Interviewer: A lone tryptophan stands out in this site, among many arginines and lysines. The target is a bacterial protein containing a LAGLIDADG homing endonuclease domain, and the design is a 78-residue minibinder.

The target sequence is: MLKAPYIVGLTEGEGCFLVCLRKDFRIDLRFFITQAIGNKSLLEKVQQYFKVGSVYQKSNRKGRLPAFVFEVTKRDDIYQVIIPFFRKHKLFGYKAKSFNSFCQIAQLVKGRQDIRKLTKSEISLIRDIRYGMNKHYGSPGAEKPLAGWERAII

The starting design is: MKITDEQLEEIVEMALLFVLFQIESIRDEAYYFDPNAGDEDAAPKFSDEEKAKMFRGFYKEFKKAKQEKLDEEEEAAQ

The predicted pose of the binder on its target:
Amino acid sequence: MLKAPYIVGLTEGEGCFLVCLRKDFRIDLRFFITQAIGNKSLLEKVQQYFKVGSVYQKSNRKGRLPAFVFEVTKRDDIYQVIIPFFRKHKLFGYKAKSFNSFCQIAQLVKGRQDIRKLTKSEISLIRDIRYGMNKHYGSPGAEKPLAGWERAII
Amino acid sequence: MKITDEQLEEIVEMALLFVLFQIESIRDEAYYFDPNAGDEDAAPKFSDEEKAKMFRGFYKEFKKAKQEKLDEEEEAAQ
């Protein structure tokens, strides 16, 4: 069985916390660890440790090598397993800030899967927190407002 | 009960925020989910027309949700 410090170290290098908006108006809270080809068994040990989440292959576009992913997306598992684990077993690198931002958003959306029930201020705050949480990975950043075409669509 | 001009302005602002949020989500997922991210095939790009279509979809849904809420408030007041 893997040890907690090993999983923390693996997450420092290969883990990711994401907050995504689906087109069905749900905010997804996602934690995943990616491994290159040939290392699926490591992710299966991570799954065995947490007892939640899925391990699956993700194909890359343009014939690049496929990846394997351990991923947790069920909100109950995020709130009851993933967040408490990283609160107890702390990240030291820049992903500690990413985790803190992830937790802030997780708390803001707790009990509200349909974001149409959030206010404009709450959506703006979530976007701001989310923008800052991924800057350390070379995130594409927030899309600029669509100034030039806005008149055409109103 | 009709949606006011001020309510429509808020709906427009919400729809714009959601277009940006969804674009950012799609780009982040593509960037971080691909172990080879960081080259020319990382994040998808969106034309102004694609963004306009996304906006119109969100606008329609938020306007519908607002009208439903106004109708519920009117019924509760009677």
């Amino acid at each position: 069985m893997l040890k907690a410090p090993y999983i923390v170290g693996l997450t420092e290098g290969e883990g990711c916390f994401l907050v995504c908006l689906r087109k069905d108006f749900r905010i997804d809270l996602r934690f995943f660890i990616t491994q290159a080809i040939g290392n699926k068994s490591l992710l299966e040990k991570v799954q065995q440790y947490f007892k939640v989440g899925s391990v699956y292959q993700k194909s890359n576009r343009k014939g690049r090598l496929p990846a394997f992913v351990f991923e947790v997306t069920k909100r109950d598992d995020i709130y009851q397993v993933i967040i408490p684990f990283f609160r107890k077993h702390k990240l030291f690198g820049y992903k500690a800030k990413s985790f803190n931002s992830f937790c802030q958003i997780a708390q803001l959306v707790k009990g509200r899967q349909d974001i149409r029930k959030l206010t404009k201020s709450e959506i703006s705050l979530i976007r701001d927190i989310r923008y800052g949480m991924n800057k350390h990975y070379g995130s594409p950043g927030a899309e600029k407002p669509l100034a030039g075409w806005e008149r055409a669509i109103i | 009960m009709k949606i006011t001009d001020e309510q429509l302005e808020e709906i427009v602002e919400m729809a714009l925020l959601f277009v940006l949020f969804q674009i950012e989500s799609i780009r982040d997922e593509a960037y971080y989910f691909d172990p080879n991210a960081g080259d020319e095939d990382a994040a998808p790009k969106f034309s102004d027309e694609e963004k306009a279509k996304m906006f119109r979809g969100f606008y329609k849904e938020f306007k519908k949700a607002k009208q439903e809420k106004l109708d519920e408030e009117e019924e509760a007041a009677q």

How do they fit together?

Designer: The binder's first helix runs past that tryptophan, Trp149, and the target's Lys120, Arg127 and Arg130, reaching its strands. A loop leads into a second helix, which meets target Phe25, Arg116 and Ile153. All structures and outcomes here are computed predictions about the interface, not measurements. Each variant is compared with the working design, the best so far.

Interviewer: What are Glu13→Ala and Met14→Leu likely to do to binding?

Designer: Likely diminish it greatly. Both original first-helix residues lie against target Lys120, with Glu13 forming a salt bridge. The variant cannot be placed reliably, so losing that charge pair is only a plausible cause.

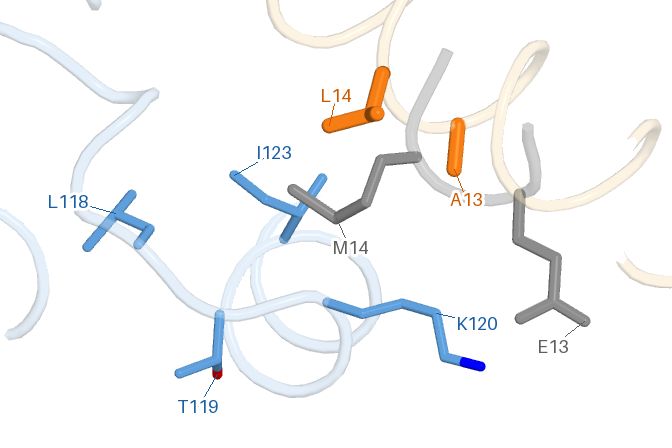
Glu13→Ala and Met14→Leu are overlaid on the earlier pose near target Lys120 and Ile123, with old side chains gray, new ones orange and target residues blue. These views use one predicted model apiece and draw its polar contacts as dashes; a bond that most other predictions lack is treated as absent in the text.

Interviewer: Which direction does affinity move with Ala52→Leu and Glu61→Asp?

Designer: Downward, in the prediction. In the second helix, Ala52 grazes target Ile153, while Glu61 rests on target Phe25 and pairs with Arg116. Leucine may crowd its neighbours, or the shorter aspartate may fall short, but the variant's placement is too uncertain to tell.

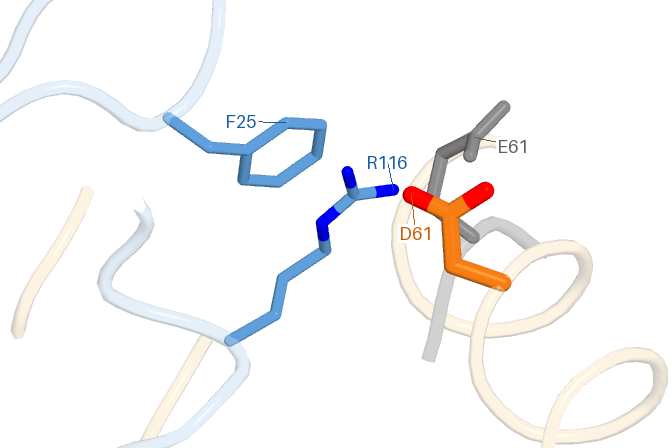
Glu61→Asp is overlaid on the earlier pose beside target Phe25 and Arg116.

Interviewer: Characterise the binding outcome of Glu24→Asn, Phe33→His and Pro35→Leu.

Designer: Severely impaired predicted binding. Binder Glu24 forms salt bridges with target Arg127 and Arg130, Phe33 sits against target Phe32, Lys58 and Val69, and Pro35 meets target Ala67. No dependable arrangement emerges afterwards. Lost charge, a more polar ring and an altered loop could each contribute.

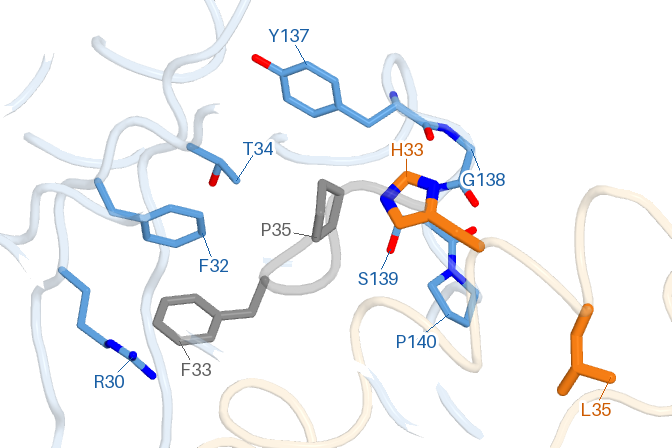
Phe33→His and Pro35→Leu are overlaid on the earlier pose, with target Arg30, Phe32 and Tyr137.

Interviewer: What are Glu29→Asp and Asp34→Gly likely to do?

Designer: Enhance binding, by the prediction, so both enter the working design. Binder Asp29 keeps the salt bridge to target Arg30. In the loop, Gly34 gives up the bridge to target Arg64 and only brushes Ser59. Farther off, binder Glu10 gains contact with target Lys120, and binder Leu17 with target Ser124. Glycine's flexibility may let the helix settle differently, though neither substitution is tested alone.

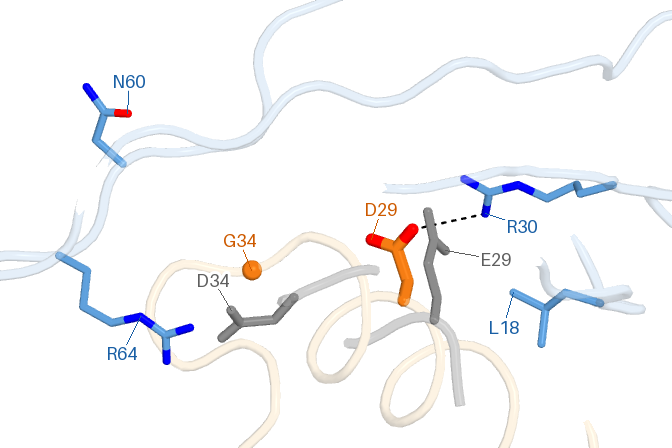
Glu29→Asp and Asp34→Gly appear with target Arg30 and Arg64.

Interviewer: Which way does affinity go with Glu13→Tyr, Ala37→Gln and Phe58→Gln?

Designer: Sharply downward, as modelled. These remove the acid that pairs with target Lys120, enlarge a loop residue near target Arg61 and Arg64, and replace the ring lying against target Leu21 and Phe25 with a polar group. Without a trustworthy bound structure, the causes stay entangled.

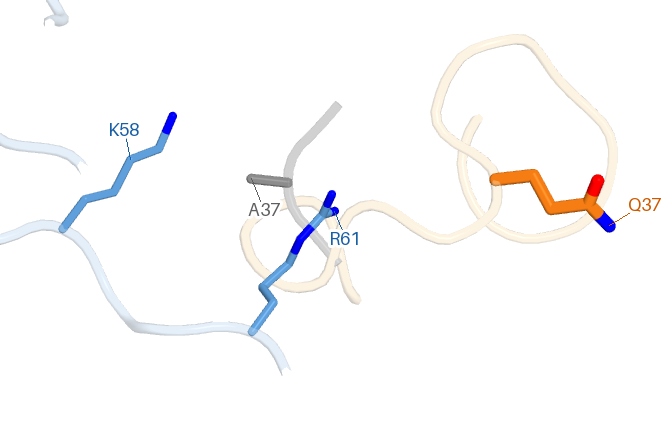
Ala37→Gln is overlaid on the earlier pose near target Lys58 and Arg61.

Interviewer: How would you characterise Leu20→Glu, Phe21→Ile and Asp29→Glu?

Designer: Improved predicted binding, and all three carry forward. Binder Leu20 lies against target Arg127, Glu143 and Leu146; glutamate stays against Arg127 and adds a salt bridge, a natural match for this basic patch. The smaller Ile21 touches target Leu21, Arg127 and Arg130, and the restored Glu29 still pairs with target Arg30. Binder Tyr32 gains a hydrogen bond to target His136, while binder Glu24 loses its bridge to Arg130. No single substitution can take the credit.

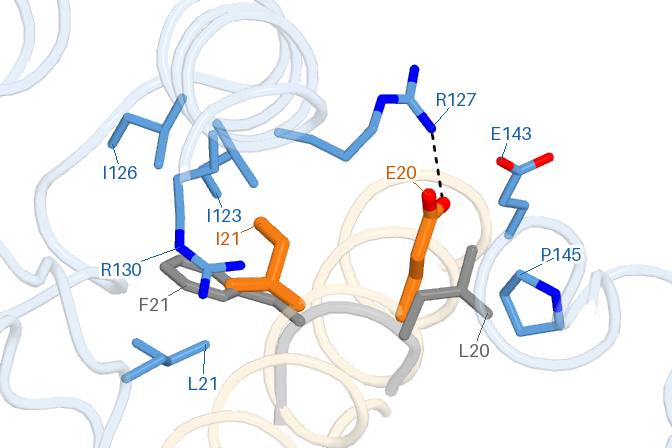
Leu20→Glu and Phe21→Ile appear with target Leu21, Arg127 and Arg130.

Interviewer: What's Phe55→Leu likely to do to binding?

Designer: Likely diminish it. This second-helix phenylalanine rests against target Trp149 and Ile153. Leucine meets target Leu146 and Ile154 instead, and binder Lys51 also leaves Trp149. The broad aromatic ring seems better suited to this hydrophobic patch.

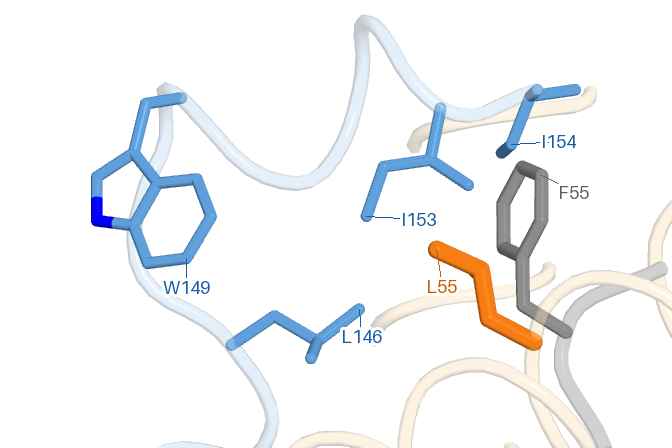
Phe55→Leu is shown among target Leu146, Trp149, Ile153 and Ile154.

Interviewer: Where does affinity move with Phe55→Ile?

Designer: Downward, by computation. Isoleucine keeps contact with target Trp149 and Ile153, but binder Tyr32 loses its hydrogen bond to target His136. Reaching the same partners is apparently insufficient, and the ring's size or flatness may matter.

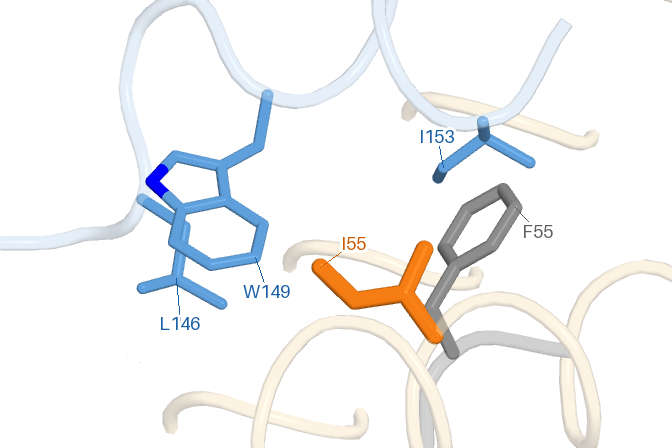
Phe55→Ile is shown beside target Leu146, Trp149 and Ile153.

Interviewer: Characterise the outcome of Glu20→Pro.

Designer: Impaired binding is predicted. The salt bridge to target Arg127 disappears, and proline makes no lasting contact in its place. It also lacks the backbone hydrogen a helix uses for bonding, so it may distort the first helix.

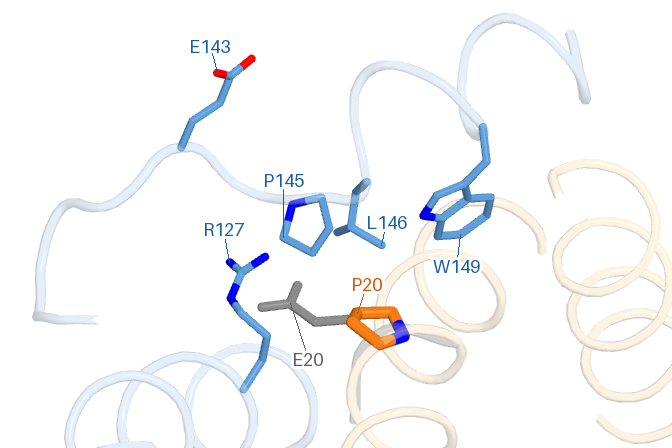
Glu20→Pro appears with target Arg127, Glu143 and Trp149.

Interviewer: What are Leu17→Tyr and Phe55→Thr likely to do?

Designer: Likely weaken binding a great deal. Tyr17 keeps leucine's contacts with target Ile123, Ser124 and Arg127 and adds Lys120, while Thr55 still reaches target Trp149 and Ile153. Those contacts don't explain the drop. Losing the ring at binder position 55 fits the earlier rounds, but tyrosine's bulk may contribute.

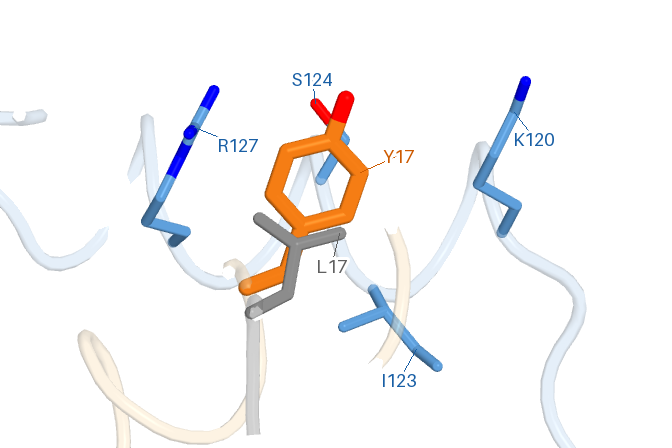
Leu17→Tyr is shown with target Lys120, Ile123, Ser124 and Arg127.

Interviewer: Which direction does affinity take with Ser25→Val and Ala42→Tyr?

Designer: Steeply downward, in the model. Binder Ser25 hydrogen-bonds to the backbone of target Leu21. Valine has no hydroxyl for that, and sits against target Cys20 and Arg130. The bridge from binder Glu29 to target Arg30 also goes. Loop position 42 makes no stable contact either way, so I suspect the serine substitution, although it isn't isolated.

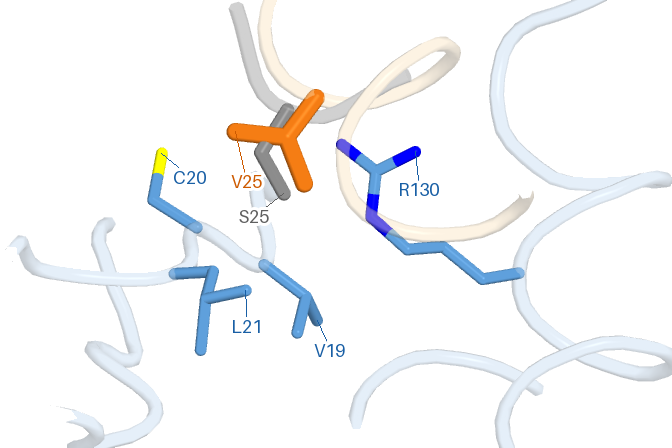
Ser25→Val appears beside target Cys20, Leu21 and Arg130.

Interviewer: What is the binding outcome of Asp28→Met?

Designer: Greatly impaired, as predicted. Asp28, in the first helix, touches target Leu18 and forms a salt bridge with Arg130. Methionine keeps Leu18 and adds target Asn134 and Tyr137, but cannot pair with a charge, and binder Tyr32 loses target His136. Binder Glu24 regains its bridge to Arg130, apparently without compensating, which suggests that the acid's exact position matters.

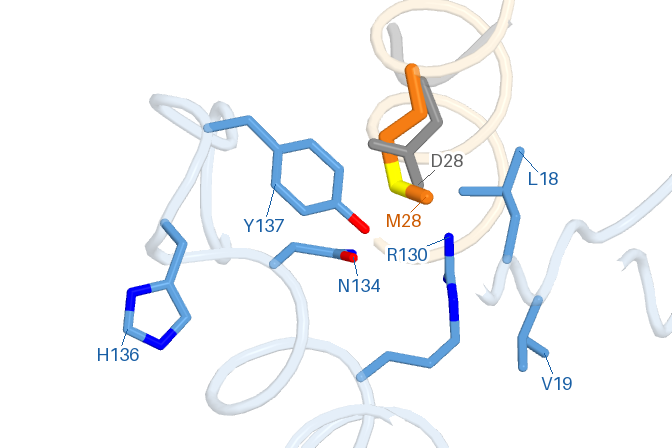
Asp28→Met is shown among target Leu18, Arg130, Asn134 and Tyr137.

Interviewer: What are Glu29→Ala and Phe62→Trp likely to do to binding?

Designer: Likely diminish it severely. Alanine gives up the salt bridge to target Arg30 and makes no consistent contact. In the second helix, Trp62 keeps target Arg116 and Ile123 and adds Ile115. Both acids tried at binder position 29 hold the bridge, so lost charge is a reasonable explanation, though the larger ring could also fit poorly.

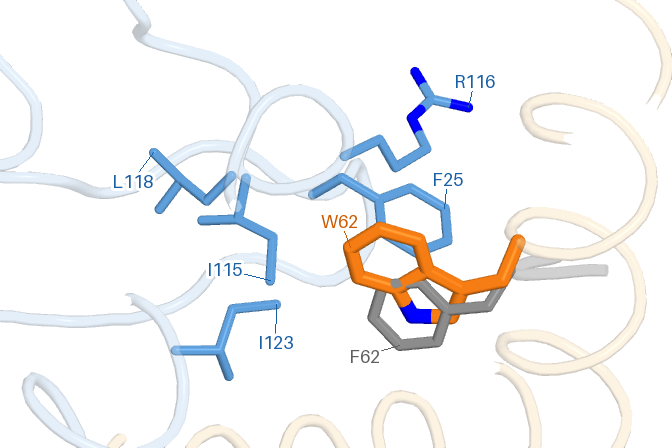
Phe62→Trp appears with target Ile115, Arg116 and Ile123.

Interviewer: Which way does affinity move with Phe18→Ala, Gln22→Asp and Phe55→Leu?

Designer: Downward, according to the prediction. Binder Phe18 lies against target Leu21, Phe25 and Ile115, a patch that alanine scarcely reaches. Position 22 makes only glancing contact before and after, and Leu55 meets target Trp149, Glu150 and Ile153. The whole binder shifts, with its Glu13 trading target Lys120 for Arg127, so the loss is hard to assign.

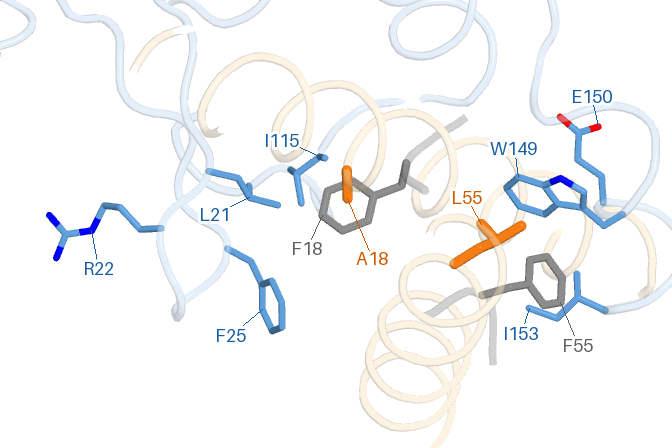
Phe18→Ala and Phe55→Leu appear with target Leu21, Phe25, Ile115 and Trp149.

Interviewer: Characterise Leu17→Asp, Ala43→Leu and Phe55→Leu.

Designer: Heavily impaired predicted binding, with no reliable placement. Aspartate puts a charge where leucine lies against target Ile123, Ser124 and Arg127, and Leu43 adds bulk to the loop near target Tyr137. Phe55→Leu is unfavorable alone, and the others may deepen the loss.

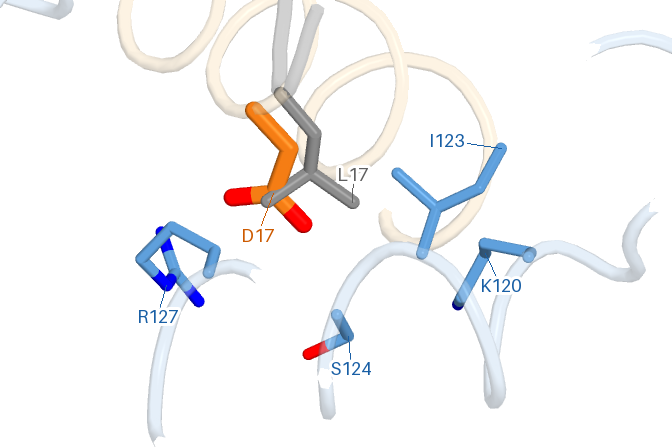
Leu17→Asp is overlaid on the earlier pose near target Ile123, Ser124 and Arg127.

Interviewer: What's Phe18→Ala likely to do by itself?

Designer: Likely enhance binding, and it joins the working design. Alanine only skims target Leu21, Ile115 and Ile123, but binder Gln22 and Phe58 now settle against Leu21, and Gln22 hydrogen-bonds to the backbone of target Arg22. Removing the ring may give these neighbours room. That also points to the accompanying substitutions, or the combination, as the trouble when Ala18 comes with Asp22 and Leu55.

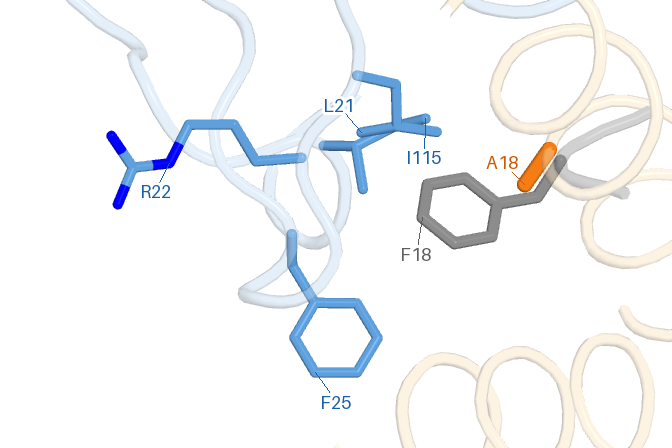
Phe18→Ala is shown with target Leu21, Arg22, Phe25 and Ile115.

Interviewer: Which direction does affinity move with Phe46→Asn?

Designer: Far downward, as computed. Neither side chain at this loop position keeps in touch with the target, so the contacts offer no explanation. Phenylalanine might support the binder's own fold.

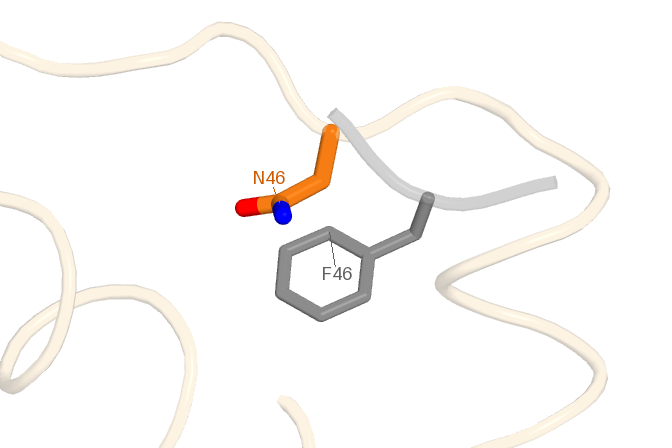
Phe46→Asn is shown with no target residue close enough to draw.

Interviewer: Characterise the binding outcome of Glu20→Gln and Lys51→Gln.

Designer: Essentially unchanged predicted binding, so the working design stays. Gln20 replaces the salt bridge to target Arg127 with a hydrogen bond. In the second helix, Gln51 leaves target Glu143 and Trp149 for Leu146, and binder Arg27 also loses its bridge to Glu143. These charge pairs seem replaceable, although opposing effects could be cancelling.

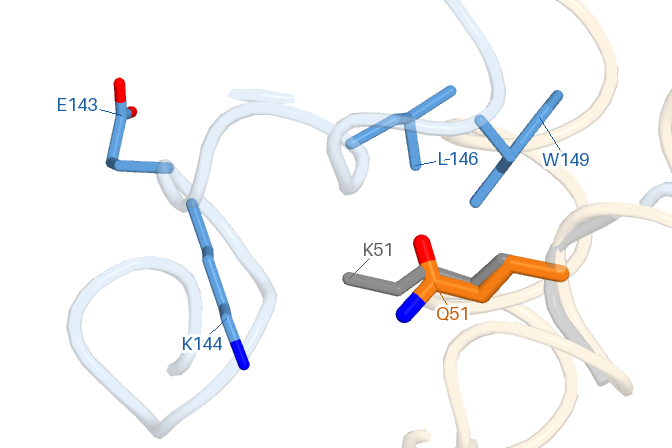
Lys51→Gln appears with target Glu143, Leu146 and Trp149.

Interviewer: Which design ranks best overall?

Designer: The one carrying Phe18→Ala, Leu20→Glu, Phe21→Ile and Asp34→Gly, which is predicted to bind far better than the start, with a confidently modelled interface.

Its sequence is: MKITDEQLEEIVEMALLAVEIQIESIRDEAYYFGPNAGDEDAAPKFSDEEKAKMFRGFYKEFKKAKQEKLDEEEEAAQ

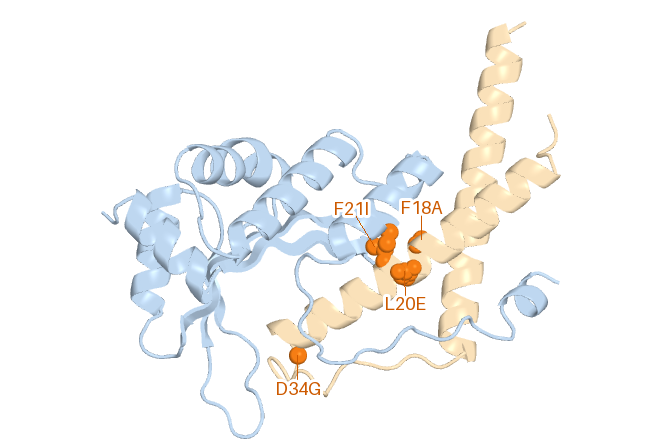
The final complex shows the target in pale blue and the binder in pale orange, with side chains that differ from the start as orange spheres.

Interviewer: What does this target want from a binder?

Designer: The predictions favor a first helix that offers acids to the target's basic residues. The clearest case is binder Asp28 against Arg130. Combined substitutions also suggest keeping an acid at 29 for Arg30 and Glu13 for Lys120, along with second-helix Glu61 for Arg116. At binder position 20, glutamate or possibly glutamine suits Arg127.

They also favor binder Phe55 at the patch around target Trp149 and Ile153, and Phe46 in the loop. With less direct support, binder Leu17, Ile21, Phe33, Phe58 and Phe62 supply hydrophobic contact. Beside the target's strands, they prefer a small alanine at 18, with binder Gln22 and Ser25 hydrogen-bonding to the target backbone, and they accommodate glycine at 34.

They weigh against proline at 20, non-aromatic replacements at 55, and nonpolar side chains in place of the acids facing Arg130 and probably Arg30. They also caution against judging a residue by contact alone: the binder is predicted to do better without the closely fitted Phe18 ring, and far worse without Phe46, which has no regular contact with the target.